# Varying a minibinder against a Chitinophaga DUF2750 protein

The target was a DUF2750 domain-containing protein from Chitinophaga, possibly a single domain of it. Its site spanned an acidic strand, neighbouring loops and a partly hydrophobic helical surface.

Target sequence: MKIVSQKEVDNVVKLSPVERYKYALKWIADGEVIYTLTEDGEFEISEVDGHQLFPVWSAPVFAELFAVGEWGNCKVQSFTLAEFESGILPLINENDYLLNVFPVNGRAGFVVELDEFLEDLDKELDYYK

Starting 63-residue binder: QSPYEEITSKNDDLEPKKKSAPSPISMLIDRMEKKLKAAEEAGDKEGAAYYRKIRDSFIEKQK

Predicted starting complex, target first:
């Protein structure tokens, strides 16, 4: 589990969606874990302009910050990259979800197609070879 | 560039609506059990160990 100081949390949540995306990619690649939200054993998503958005975060603290209001009964769930590939990828493809990377304050993050996210994540993973 | 960059840019002023997905964690478990069974029937011990580990992890997420 990545532990993030309150100072880092305060700074990162103020970044633009693109900057938060780059931050999230780095730490997902480093930790090889993705965080999302469930309620009563069901994945929770959002909808805007006819698109269905599957939210992901790089650390539990960010998902916990988002879990307020309508999201207040959600549980933070961690998935290793292997678990994400095996379970979540088919789910996203079957339902045509977009990834919603690092949403904050009830707002969407960087909205991206699954294939583009995987390409960007592969580039981050290859950096350490 | 993402084809959905406009959604990302406008998001500072918009709030996406929460909705429940029709995709429970139990469905992921069922899929891993199917893959595990197929690996066992094929004698693929490495694949079976892999799918069993993932299935068990998904089961723990329900608790």
């Amino acid at each position: 589990m990545k532990i993030v100081s309150q100072k880092e949390v305060d700074n990162v949540v103020k970044l633009s969606p693109v900057e938060r995306y780059k931050y999230a990619l780095k730490w997902i690649a480093d930790g090889e874990v993705i965080y999302t939200l469930t309620e009563d054993g069901e994945f929770e998503i959002s909808e805007v302009d006819g698109h269905q958005l599957f939210p992901v975060w790089s650390a539990p603290v960010f998902a916990e910050l988002f879990a307020v209001g309508e999201w207040g009964n959600c549980k933070v769930q961690s998935f290793t990259l292997a678990e994400f590939e095996s379970g979540i990828l088919p789910l996203i493809n079957e339902n045509d979800y977009l990834l919603n990377v690092f949403p904050v304050n009830g707002r969407a993050g960087f909205v991206v197609e699954l294939d583009e996210f995987l390409e960007d994540l592969d580039k981050e993973l290859d950096y350490y070879k | 560039q993402s084809p959905y960059e406009e959604i990302t840019s406008k998001n500072d002023d918009l709030e996406p609506k929460k909705k429940s997905a029709p995709s429970p964690i139990s469905m992921l478990i069922d899929r891993m059990e199917k893959k595990l069974k197929a690996a066992e029937e094929a004698g693929d011990k490495e694949g079976a160990a892999y799918y069993r580990k993932i299935r068990d992890s998904f089961i723990e997420k329900q608790k």

All structures and binding effects were computed, not measured, and could be mistaken. Each variant carried changes to the binder and was compared with the reference, the best design up to that point.

## The N-terminal loop and its partners

Engineered into the starting design, p.Tyr4Ala/p.Thr8Met/p.Arg31His preserved predicted binding. In the N-terminal loop, Ala4 lost tyrosine's packing against target His51 and Leu98, while Met8 lost threonine's hydrogen bond to the target Val111 backbone. In the first helix, His31 replaced a salt bridge to target Glu94 with a hydrogen bond. New contacts, including a salt bridge from binder Lys10 to target Asp49, may have compensated. The reference stayed.

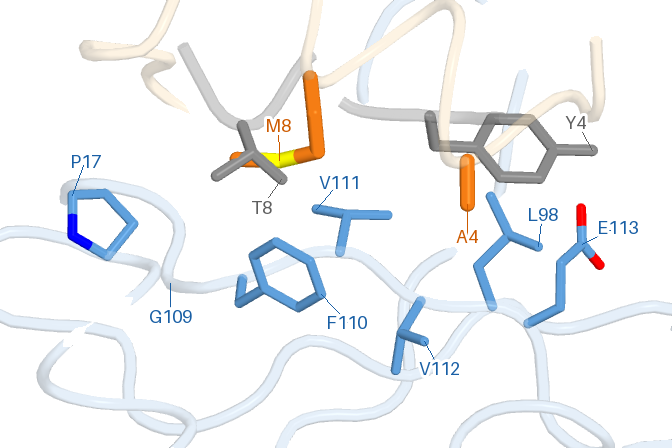
Changes p.Tyr4Ala/p.Thr8Met near target Pro17, Leu98 and Val111, with old side chains gray, new ones orange and target residues blue. Here and below, any dashes link polar atoms that lie close in one sampled model; the text follows the consensus of the predictions, so the two can differ.

Model output for p.Lys10Asp/p.Pro16Met/p.Tyr50Phe showed improved binding. Loop residue 10, previously without a steady partner, formed a salt bridge with target Arg107. Met16 kept proline's contacts with target Val48, Arg107 and Ala108, and its longer, flexible side chain also reached Ser46, Phe66 and Gly106. In the second helix, Phe50 settled against target Ala82, which tyrosine had only grazed. No single change could be credited, and all three entered the reference.

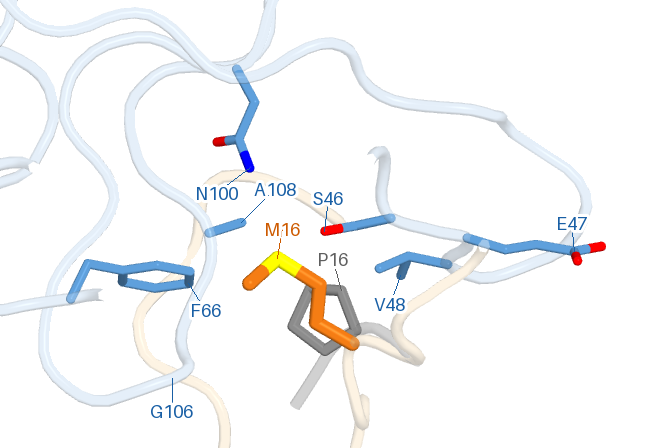
Change p.Pro16Met among target Ser46, Val48, Phe66 and Ala108.

## The strand and its flanking loops

The predicted grip of the p.Ser23Phe variant neither tightened nor loosened. In the loop after the binder's strand, serine had touched target Leu91, and the ring added Phe43, Phe54 and Tyr97. This extra hydrophobic contact brought no clear gain, so Ser23 stayed.

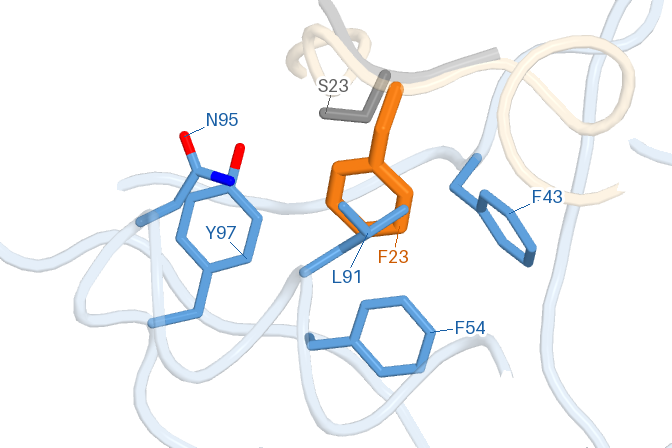
Change p.Ser23Phe beside target Phe43, Phe54, Leu91 and Tyr97.

The sequence containing p.Lys18Asn bound more loosely in the model and was dropped. Strand residue Lys18 had formed salt bridges with target Glu39 and Glu44 while lying against Glu70 and Trp71. Asparagine touched Trp71 and hydrogen-bonded to the Glu70 backbone, but lost both salt bridges. This acidic patch seemed to favor a long, positive side chain.

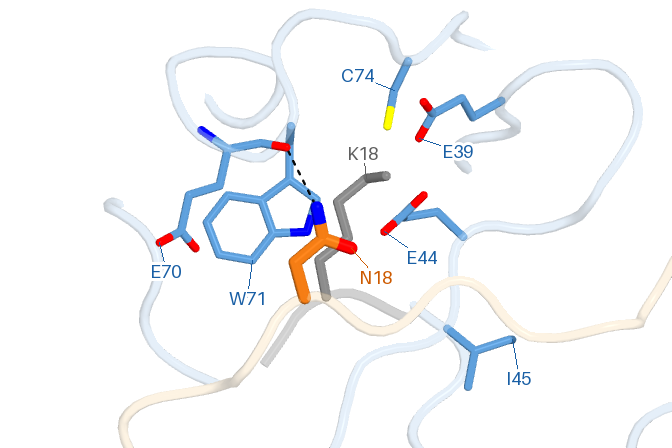
Change p.Lys18Asn near target Glu39, Glu44, Glu70 and Trp71.

Carrying p.Ile7Leu, the modelled complex appeared as stable as the reference. Both isomers packed against target Val48, His51 and Val111, suggesting that branching mattered little at this loop position. Ile7 was retained.

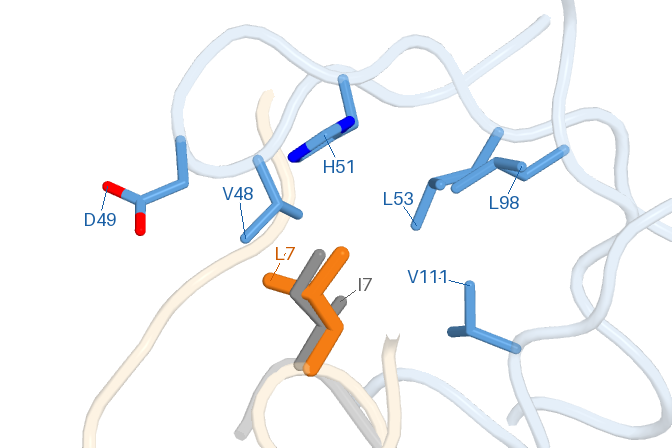
Change p.Ile7Leu against target Val48, His51 and Val111.

Introduced into the reference, p.Lys18Leu/p.Lys19Val/p.Lys61Arg greatly loosened predicted binding and was discarded. No reliable pose emerged, so the new contacts were unknown. The changes removed the charges that had paired Lys18 with target Glu39 and Glu44, and Lys19 with target Glu47. Arginine kept the charge at second-helix position 61, where lysine had bridged to target Glu83. Losing Lys18 plausibly contributed.

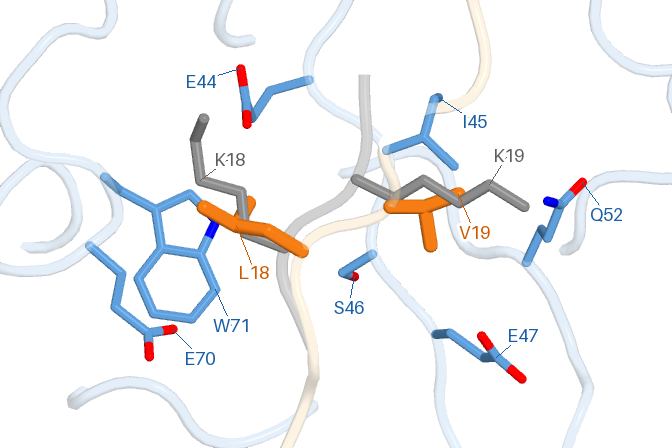
Changes p.Lys18Leu/p.Lys19Val near target Glu44, Ile45, Glu47 and Trp71.

For p.Met16Ala/p.Lys18Arg/p.Phe50Leu, the model reported impaired binding. Ala16 left methionine's pocket for target Glu70 and Trp71. Arg18 kept the salt bridges but not lysine's packing, and Leu50 lost hold of target Ala82. Backbone hydrogen bonds from binder Lys17 and Lys19 to target Glu47 and Ile45 also vanished, suggesting that the strand had slipped. The reference stood.

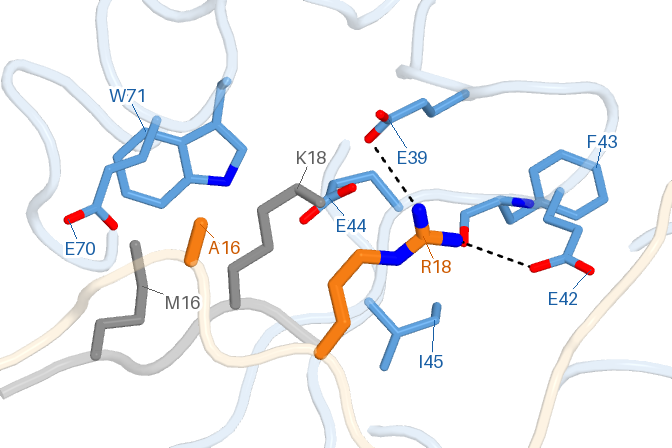
Changes p.Met16Ala/p.Lys18Arg near target Glu39, Glu44, Glu70 and Trp71, with the old binder overlaid on the new pose.

The computed grip of the p.Asp12Trp/p.Ser20His/p.Pro24Arg variant loosened sharply, and it was set aside. Loop residue Asp12 had formed a salt bridge with target Arg107, strand residue Ser20 had hydrogen-bonded to target Glu44, and Pro24 had brushed target Gly41 and Glu42. The bulkier replacements may have crowded the interface, but without a trustworthy pose the cause remained open.

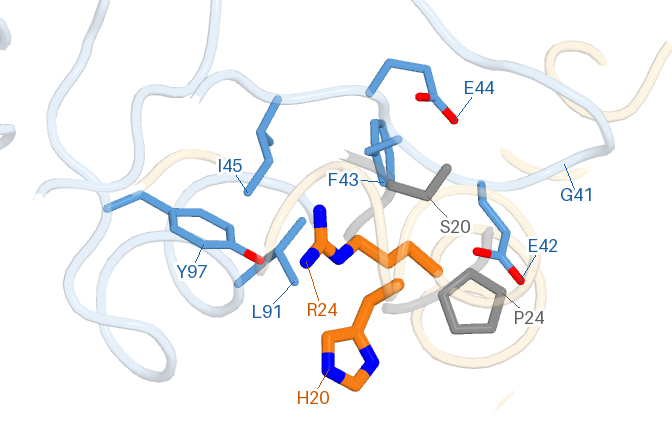
Changes p.Pro24Arg/p.Ser20His near target Gly41, Glu42 and Glu44, with the variant overlaid on the earlier design's pose.

The sequence containing p.Glu15Ser/p.Met16Pro/p.Lys19Leu bound with unchanged predicted tightness and was not kept. Loop position 15 remained peripheral, and Pro16 held only target Arg107 and Ala108. Leu19 kept the backbone bond to target Ile45 and traded the Glu47 salt bridge for broader packing along the target strand. Neither Met16 nor the charge at binder position 19 appeared indispensable in this combination.

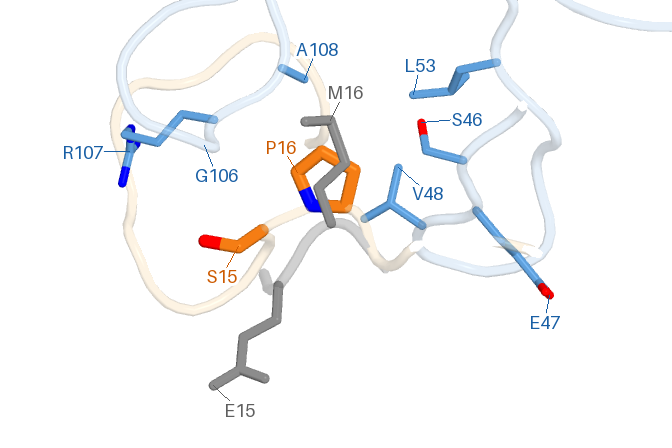
Changes p.Met16Pro/p.Glu15Ser beside target Val48, Arg107 and Ala108.

With p.Lys17Ser/p.Ser23Ile/p.Ile25Val, the predicted complex appeared less stable than the reference, which stayed. Ser17 lost the backbone pairing with target Glu47. Ile23 added a backbone bond to target Phe43 and packing on Tyr97. At the start of the first helix, the smaller Val25 kept its backbone bond to target Gly41 but stopped packing against it. Fraying of the strand was one possible explanation.

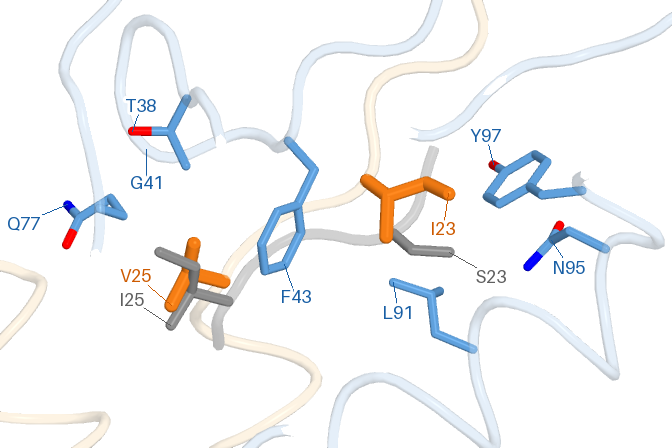
Changes p.Ser23Ile/p.Ile25Val near target Gly41, Phe43, Leu91 and Tyr97.

Built into the reference, p.Asp12Pro/p.Met16Lys/p.Ser23Asn weakened predicted binding and was not adopted. The pose shifted: Lys16 abandoned methionine's pocket for target Glu39, Glu44, Glu70 and Trp71, previously the partners of binder Lys18. Pro12 exchanged the salt bridge to target Arg107 for contacts with Val48 and Ala108, while Asn23 gained hydrogen bonds to target Phe43, Asn95 and Tyr97. The added lysine may have drawn the chain out of register.

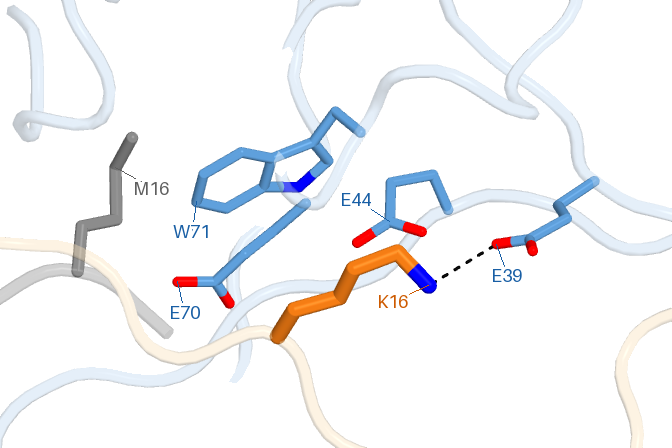
Change p.Met16Lys at target Glu39, Glu44, Glu70 and Trp71, with the old binder overlaid on the new pose.

## The turn into the helices and the outer contacts

Model output for p.Pro24Gly indicated improved binding. Like proline, glycine only skimmed the target around Gly41 and Glu42. However, neighbouring binder Ser23 gained a backbone hydrogen bond to target Phe43 while giving up Leu91. Removing the proline ring probably freed the turn to extend the strand pairing. This variant became the reference.

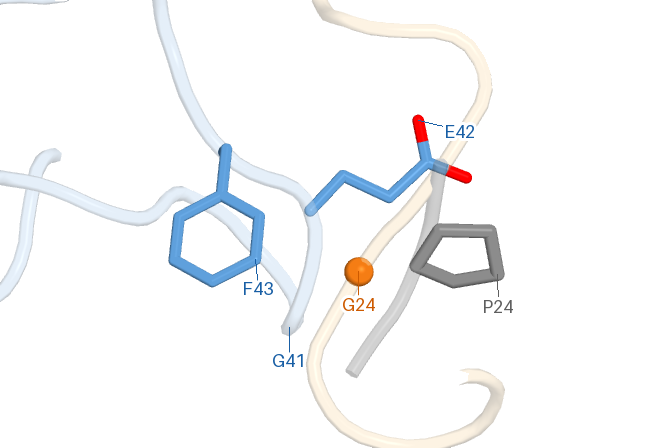
Change p.Pro24Gly beside target Gly41, Glu42 and Phe43.

The modelled grip of the p.Asp10Ser variant was neither tighter nor looser. Serine lost the salt bridge to target Arg107 and found no lasting partner, so that ion pair apparently contributed little. Asp10 was retained.

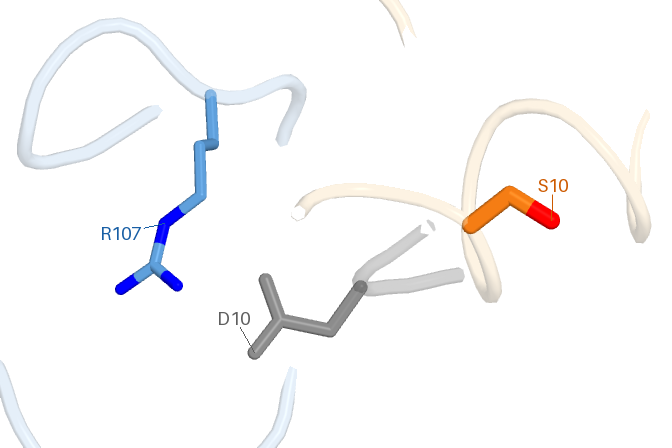
Change p.Asp10Ser near target Arg107.

The sequence containing p.Ile7Leu/p.Glu15Phe/p.Leu28Ala was predicted to bind more loosely and was dropped. Leu7 kept isoleucine's contacts, and Phe15 stayed as peripheral as glutamate. In the first helix, Ala28 still touched target Gly87 but no longer reached Phe43, and binder Ser23 lost its backbone bond to that residue. Since p.Ile7Leu alone had been neutral, the lost leucine packing was a plausible cause, although Phe15 could not be excluded.

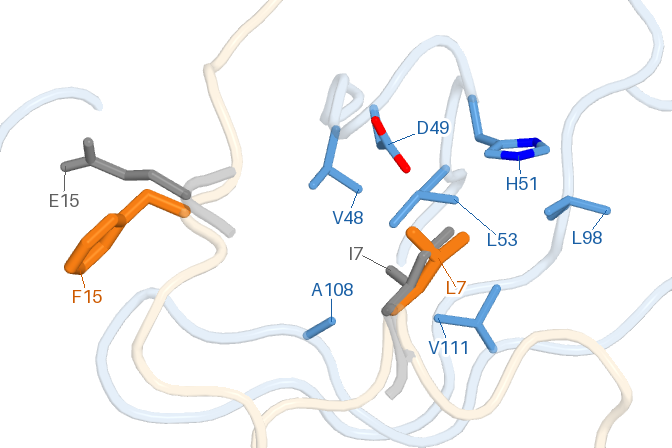
Changes p.Ile7Leu/p.Glu15Phe near target Val48, His51 and Val111.

Carrying p.Lys18Val/p.Gly24Tyr/p.Gln62Trp, the computed complex appeared far less stable than the reference, which remained. No dependable pose was obtained. Valine could not replace the Lys18 salt bridges to target Glu39 and Glu44, and tyrosine put bulk into the glycine turn. Gln62, ending the second helix, had made no steady target contact. Either of the first two changes could have been responsible.

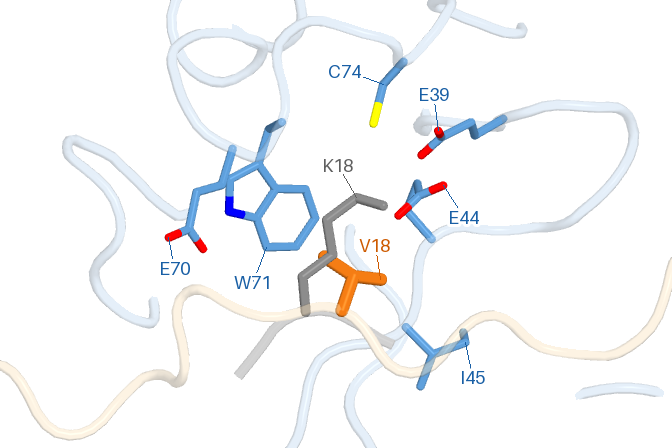
Change p.Lys18Val near target Glu39, Glu44 and Trp71.

Engineered into the reference, p.Lys19Val/p.Ser23Phe/p.Ile25Leu tightened predicted binding and was carried forward. Val19, a good strand former, lost the salt bridge to target Glu47 but kept the backbone bond to Ile45. Phe23 kept serine's backbone bond and added packing on target Phe43, Leu91, Asn95 and Tyr97. Leu25 gave up target Thr38 and Phe43 but held Gly41 and Phe79. Phe23 had been neutral beside Pro24, so any benefit from it may have depended on Gly24 or the accompanying changes.

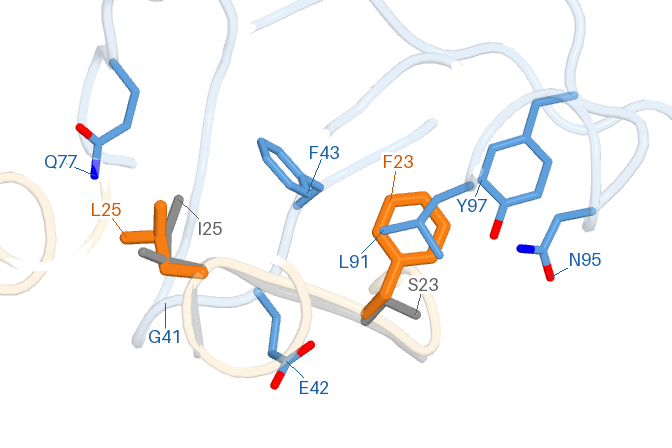
Changes p.Ser23Phe/p.Ile25Leu among target Gly41, Phe43, Leu91 and Tyr97.

## What the target favored

That variant was the best overall, with a confidently modelled interface and far better predicted binding than the start. It carried p.Lys10Asp/p.Pro16Met/p.Lys19Val/p.Ser23Phe/p.Pro24Gly/p.Ile25Leu/p.Tyr50Phe.

Final binder: QSPYEEITSDNDDLEMKKVSAPFGLSMLIDRMEKKLKAAEEAGDKEGAAFYRKIRDSFIEKQK

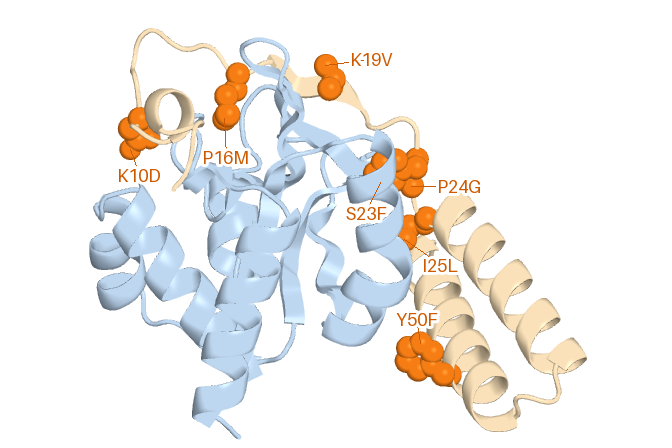
The whole final complex, with the target pale blue, the binder pale orange and side chains that differ from the start shown as orange spheres.

The predictions favored a binder whose residues 17 to 25 paired through their backbone with target Glu47, Ile45, Phe43 and Gly41. Lysine suited position 18, facing target Glu39, Glu44 and Trp71, and every variant replacing it fared worse, although only asparagine was tested alone. Position 19 needed no charge, and glycine was preferred to proline at 24.

Around that strand, the best design placed hydrophobic side chains: Ile7 against target Val48 and Val111, Met16 by target Phe66, Phe23 by target Leu91 and Tyr97, Leu28 on target Phe43, and Phe50 on target Ala82. Binder Phe58 and Lys61, never varied alone, lay against target Phe79 and Glu83.

The predictions argued against removing Lys18 or disturbing the strand's register and, less certainly, against alanine or lysine at 16, bulk at 24 and a small residue at 28. Extra contacts alone did not ensure better predicted binding.